# Reading the interface between a minibinder and a Vibrio copper(I)-binding protein

The starting design is a 94-residue minibinder that lays its strands and loops against a copper(I)-binding protein from Vibrio.

Target sequence: MKYRLFILITSLFATYTYAHDSLVIKEPYARATPPNAPTSAVFGTLINHSQTDEYIVAASSPSAGKIELHDMIQEGAVMKMRQVDQFTVPAQGTLELKPGSFHIMLFDLQHPFDEGEEITLQLMTQTGQSLLFIAPVKKIITSMPHHHH

Starting binder: MSRFLDLDGFTVIVQKLLNGNPALMYDSGFGEHYLIADKEGNFTIETWENPPEEQVKKVEKVFRKAVESGKVTLELLEKLIEEIEEERSKEKLQ

Structure prediction before any mutation:
Amino acid sequence: MKYRLFILITSLFATYTYAHDSLVIKEPYARATPPNAPTSAVFGTLINHSQTDEYIVAASSPSAGKIELHDMIQEGAVMKMRQVDQFTVPAQGTLELKPGSFHIMLFDLQHPFDEGEEITLQLMTQTGQSLLFIAPVKKIITSMPHHHH
Amino acid sequence: MSRFLDLDGFTVIVQKLLNGNPALMYDSGFGEHYLIADKEGNFTIETWENPPEEQVKKVEKVFRKAVESGKVTLELLEKLIEEIEEERSKEKLQ
């Protein structure tokens, strides 16, 4: 019986599982803007596959002169937007960036964002890792609650 | 850091529109609400992404009150935009 040679392969995968793809973004998109708008926002779902919390501390894009990390909180009937120093993506968890909540705020646009454009972004972690991605520009059809529940 | 103002609990962002007009923007989570000044100091209100009519009316009342009371003026917005532009220029030189 010949089965002693096939187990060797399984010992190598453990060295690759936690180094390279710990932080990803799922379904990123950028807000299409009105005419003359100098700002936009980027949304999506951040997913952390690592065993430690990940902290996003900065972002950049060639399409914006300045980028800030923002949160929105609802106080009664009023939405309060604020800059935050970081996004925390829990170990083995997610952080949703969505209208009316956490988002990546783009300032100093040179032109409005039209539906069908693509925006390149880079996110920087506290440990010096970066996440580079493309966000397609979409019209926001925003429903704070999901209608199909 | 963005320049925020508080108008009766509403957090608004000070901006210069691409056409050069100063504005305040409130994001309700349903859409964007703009208070826009022209060069003559006249103010207009614009709303985008079709937020609920009740939300539109509420924001318009806050904006109108801010202009009528003198809390928001063209001169104030121009000063804040100059400060923002100076801060952005200093960041590029560093």

Binder residues L18, Y34 and W48 meet the target loop running from P34 to P38. Binder D27, E32 and E49 pair with target R31, while binder F4, F10 and I13 cover target V78 and M81. All structures and binding outcomes here are computed, not measured.

Each mutant is compared with the baseline, the best design so far, and its edits are carried forward only if it improves on that design.

## The sheet and the N-terminal region

D27→M is predicted to leave the binder holding the target about as tightly. In the third strand, aspartate forms a salt bridge with target R31 and touches M72 and M81. Methionine instead rests against R31, M81, H103 and M105, so new packing may offset the lost charge pair.

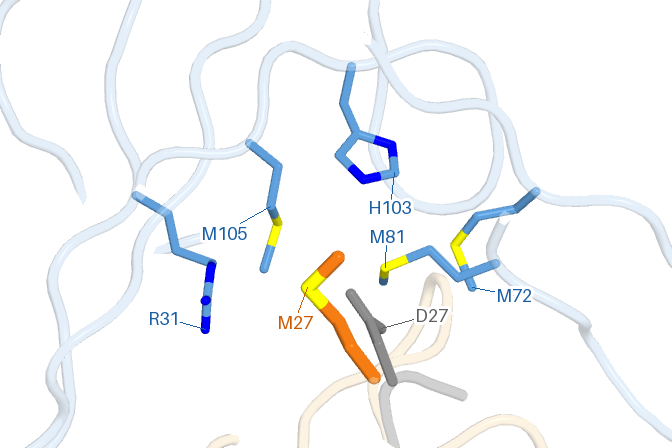
D27→M among target R31, M72, M81, H103 and M105, with the old side chain gray, the new one orange and target residues blue. Throughout, dashed lines are the polar contacts of just the one model drawn; the text follows the consensus of the predictions, so the two can differ.

If S2→V and W48→L are applied together, predicted binding drops sharply. Binder S2, in the N-terminal loop, hydrogen-bonds to target E68 and touches F107, while binder W48, in the fifth strand, covers target P34 and P35. The mutant cannot be placed reliably, so its contacts are unknown, and neither edit can be blamed alone.

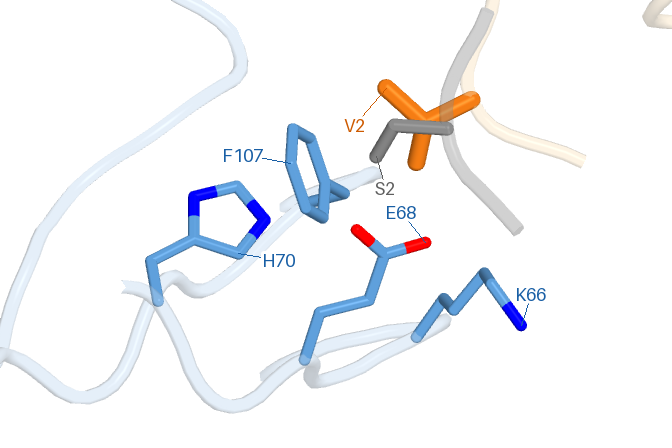
S2→V with target K66, E68, H70 and F107.

For G9→Y, binding is expected to fall. The backbone of this loop glycine hydrogen-bonds to target K80, whereas tyrosine leans on V78. Binder D6 also loses its salt bridge to K80. A bulky residue may be a poor fit for a turn shaped around glycine.

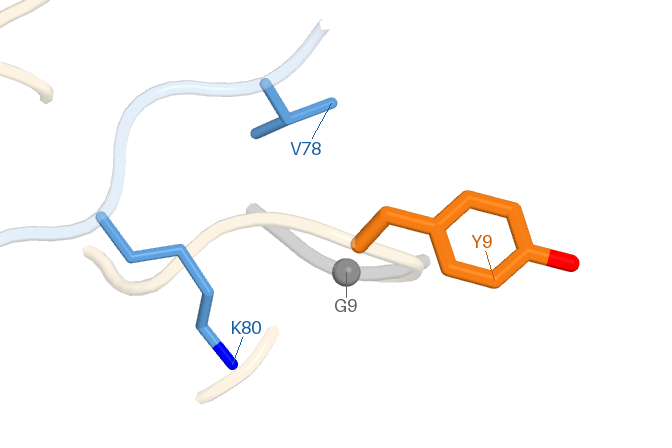
G9→Y beside target V78 and K80.

In the modelled complex, the W48→I mutant binds far less favorably than the baseline. Isoleucine keeps contact with target P34 but no longer reaches P35. Proline rings pack well against aromatic faces, which a smaller, branched side chain probably cannot replace.

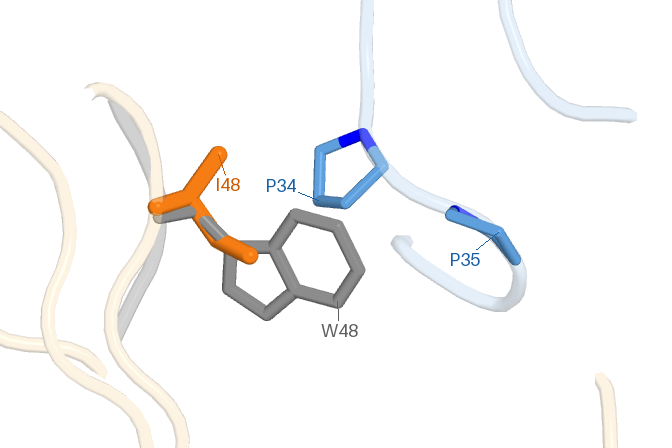
W48→I against target P34 and P35.

The binder is changed by D6→E, with essentially no net effect on predicted binding. Either acid at this first-strand position pairs with target K80, so the extra methylene appears to be tolerated. The starting design remains the baseline.

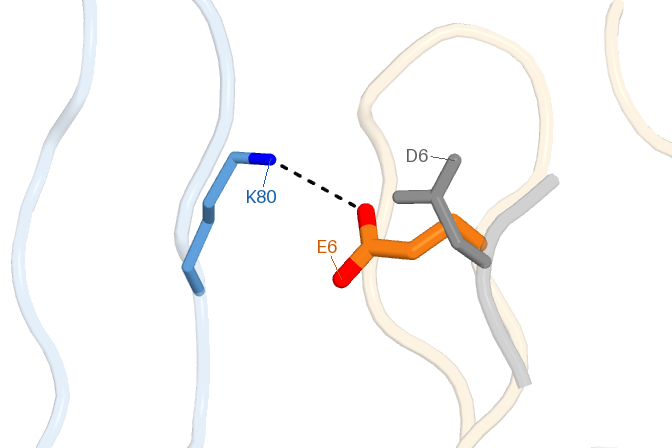
D6→E next to target K80.

## The loop at position 18 and its partners along the interface

L18→I is predicted to loosen the binder's hold. Both residues make a backbone-to-backbone hydrogen bond with target N36 and touch N36, A37 and H111, but only leucine reaches P38 and P112. Branching nearer the backbone seems to fill this space less well.

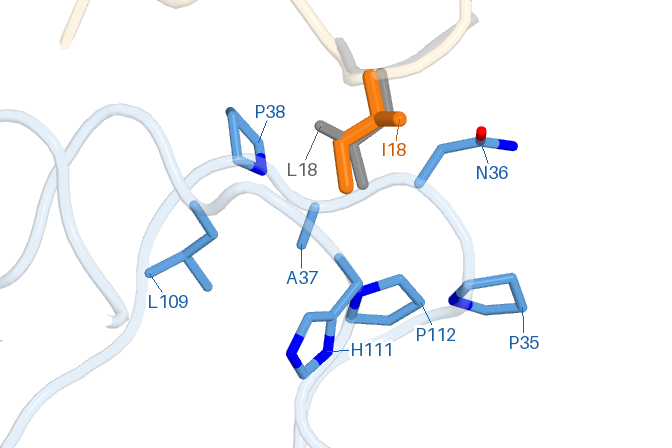
L18→I with target P35 to P38, L109, H111 and P112.

If S2→H and S28→F are applied, binding is expected to stay about level. Histidine gives up serine's contacts with target E68 and F107. In the third strand, binder S28 only grazes target M72 and M79, while phenylalanine settles against M79 and M144. Gain and loss may cancel, although neither edit is tested alone.

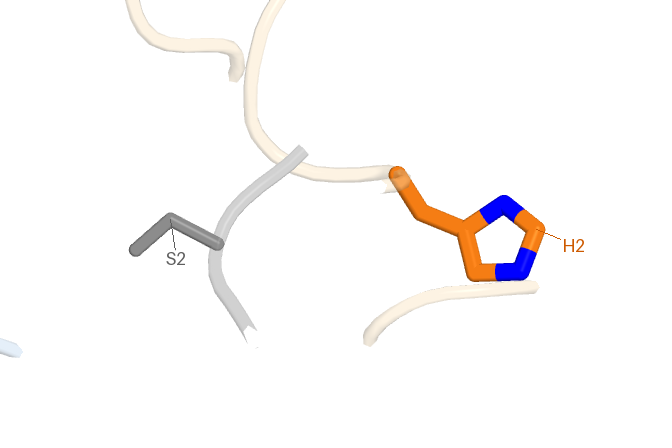
S2→H, with the old binder laid onto the new pose and no target residue near enough to draw.

For M1→R, the prediction is a steep fall in binding. The terminal methionine only brushes target K66, E68 and Q83, and arginine finds no lasting partner. The binder shifts, losing hydrogen bonds to target E68 and K80. Positive charge near K66 could contribute, but these faint contacts do not explain so large an effect.

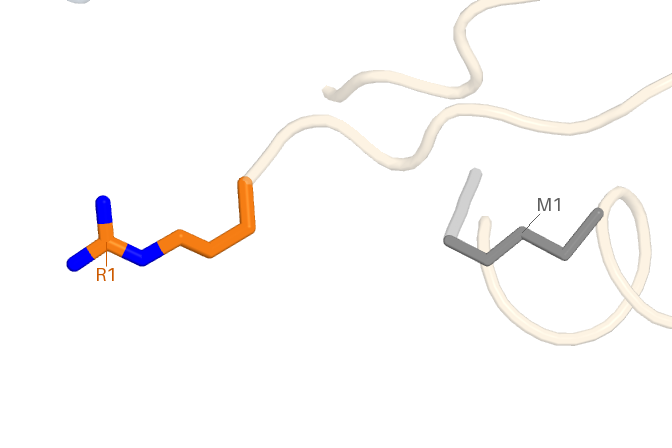
M1→R, with the old binder overlaid on the new pose and no target residue within drawing range.

In the computed complex, the L18→F mutant binds more favorably than the baseline. The ring keeps all of leucine's contacts and adds target L109 and Q110, plausibly filling the space between two target loops more completely. Binder S2 loses its hydrogen bonds to target E68, and binder D6 its bridge to target K80, so those links appear dispensable here. This mutant becomes the baseline.

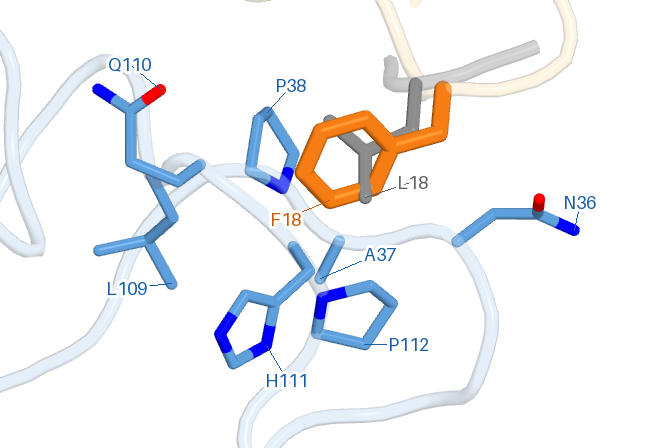
L18→F between target N36 to P38 and L109 to P112.

The binder is changed by T11→Q and F18→K, and a large impairment is predicted. In the second strand, glutamine turns threonine's marginal contact with target K80 and M81 into packing and a hydrogen bond to the M81 backbone. Lysine bonds to the backbone of target L109 but gives up the ring's packing against A37 and L109 to P112. That loss is a plausible cause, though the edits are not separated.

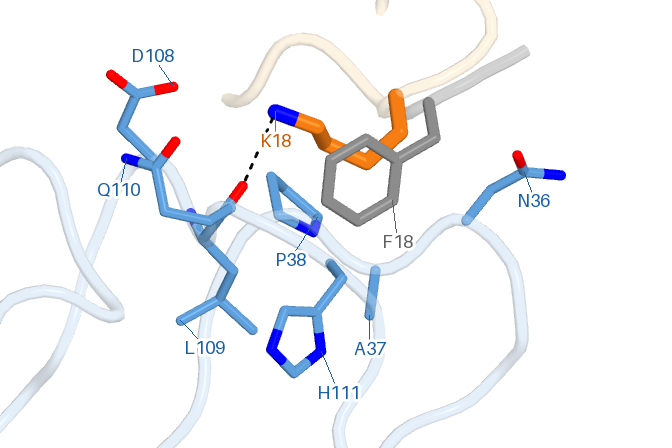
F18→K with target N36 to P38 and D108 to H111.

F18→R is predicted to leave the binder attached less tightly. Arginine hydrogen-bonds to the backbones of target L109 and H111 but loses packing against A37, P38 and Q110. Polar bonds from a flexible chain apparently do not make up for the ring's broad nonpolar surface, and F18 stays.

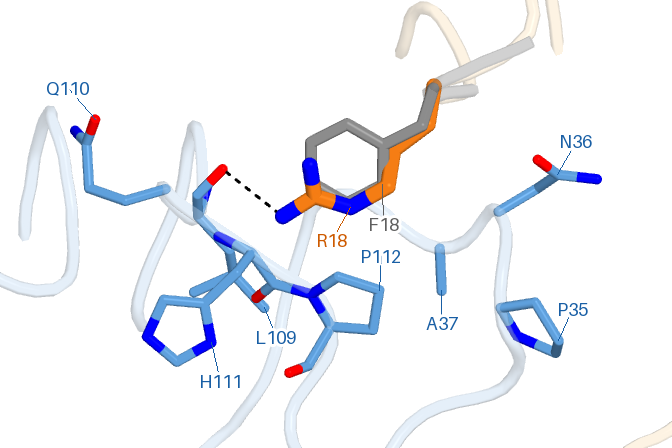
F18→R with target P35 to A37 and L109 to P112.

## The turn at position 29

If G29→P is applied, computed binding stays roughly flat. This loop glycine lies at the fringe of target M72, M79, P99 and G100, and proline makes firmer contact with P99 and G100. Meanwhile binder E49 loses its salt bridge to target R31, which may offset the gain. The baseline keeps glycine.

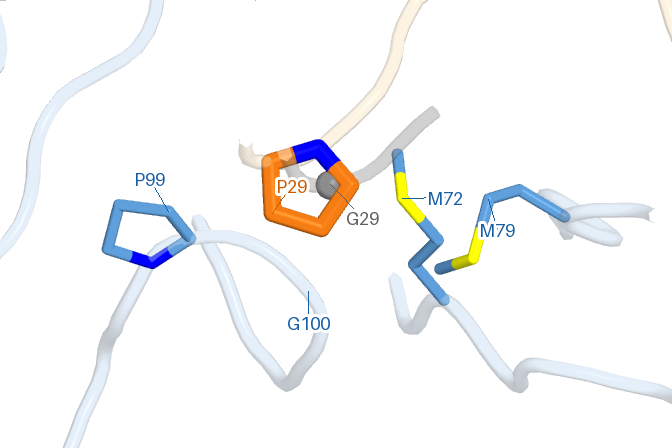
G29→P near target M72, M79, P99 and G100.

For G29→L, binding is expected to decline. Leucine only skims target P99, G100 and T142, and binder E49 again parts from target R31. One reading is that leucine pays the same price as proline without gaining its packing.

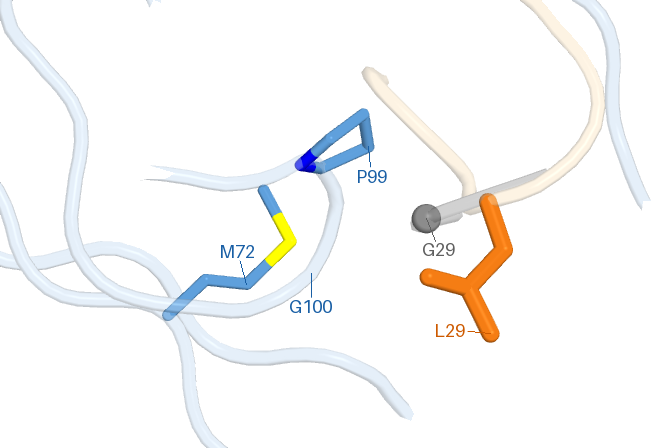
G29→L near target M72, P99 and G100.

## The strands and the first helix

In the modelled complex, the L17→Q mutant binds more favorably than the baseline. Both side chains touch target N36 from the second strand, so the local contact does not explain the gain. Elsewhere, binder Q15 hydrogen-bonds to target T39, binder F30 meets target M144, and binder W48 trades contact with target P35 for a hydrogen bond to the A32 backbone. The benefit may therefore be indirect. Q17 joins F18 in the baseline.

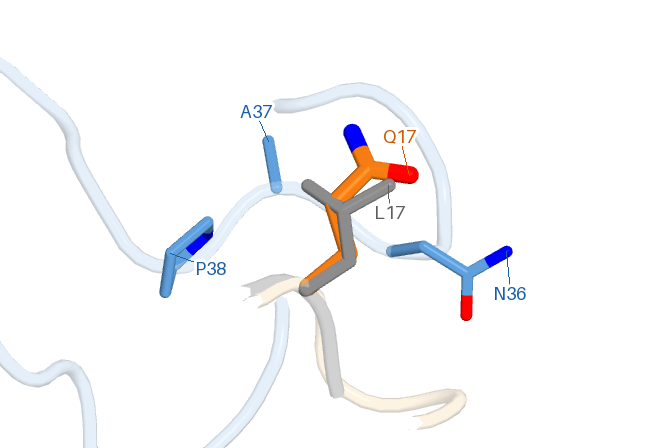
L17→Q beside target N36, A37 and P38.

The binder is changed by W48→I and P52→N, and predicted binding suffers badly. Isoleucine retains target P34 but loses tryptophan's packing against A32 and T33, along with its hydrogen bond. Binder P52, in a loop, scarcely reaches target H146, and asparagine has no stable contact. Since W48→I alone is very costly in the starting design, it is the likelier cause.

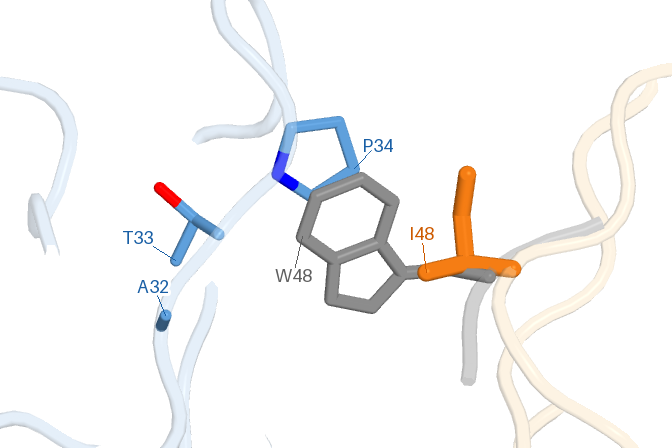
W48→I with target A32, T33 and P34.

K58→L is predicted to leave the binder holding the target far less tightly. From the first helix, lysine donates a hydrogen bond to the backbone of target A77, which leucine's side chain cannot do. The binder shifts, and its F10, Y26 and D27 lose links to target V78, M79 and R31, respectively. The lysine may help fix the binder's orientation, and it is retained.

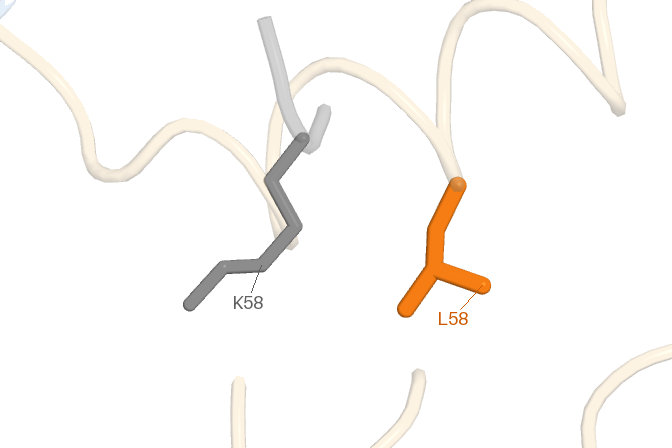
K58→L, with the old binder superposed on the new pose and no target residue close enough to show.

If M25→E and G29→P are applied together, predicted binding goes up. In the third strand, methionine hardly meets target T39 and M105, whereas glutamate rests against T39 and forms a salt bridge with R31. Proline again gains packing against target P99 and G100. Its neutral result on an earlier baseline points toward the new charge pair, but M25→E is never tested alone and the edits may cooperate. Both are kept.

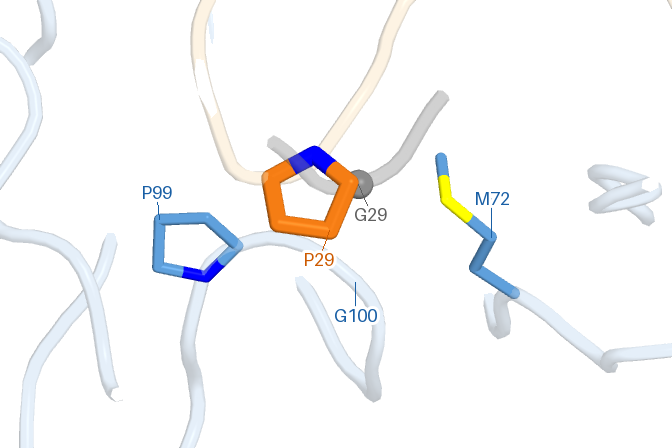
G29→P with target M72, P99 and G100.

## The whole interface

The best design overall carries L17→Q, L18→F, M25→E and G29→P. Its interface is modelled with confidence, and its predicted binding is far better than that of the start.

Final binder: MSRFLDLDGFTVIVQKQFNGNPALEYDSPFGEHYLIADKEGNFTIETWENPPEEQVKKVEKVFRKAVESGKVTLELLEKLIEEIEEERSKEKLQ

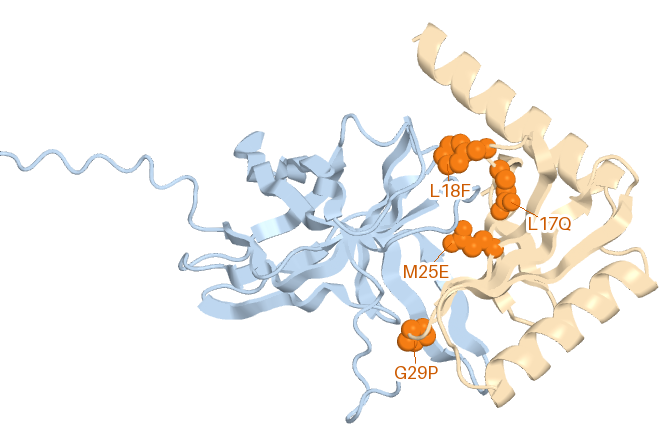
The final complex, with the target pale blue, the binder pale orange and side chains that differ from the start as orange spheres.

The predictions favor aromatic side chains along the target loop from A32 to P38: phenylalanine at binder position 18, reaching across to target L109 to P112, and tryptophan at position 48, over target P34. Glutamine is preferred to leucine at binder position 17, for reasons that are less clear. Acids at binder positions 25, 27 and 32 surround target R31, although methionine is tolerated at 27 in the starting design. Proline at binder position 29 fits against target P99 and G100, and is favored in company with binder E25.

On the binder, the predictions also favor keeping M1, G9 and K58. They argue against isoleucine or a positive charge at 18, a smaller aliphatic residue at 48, and leucine at 29. Even a residue that makes little contact deserves care, since replacing it can shift the whole predicted pose.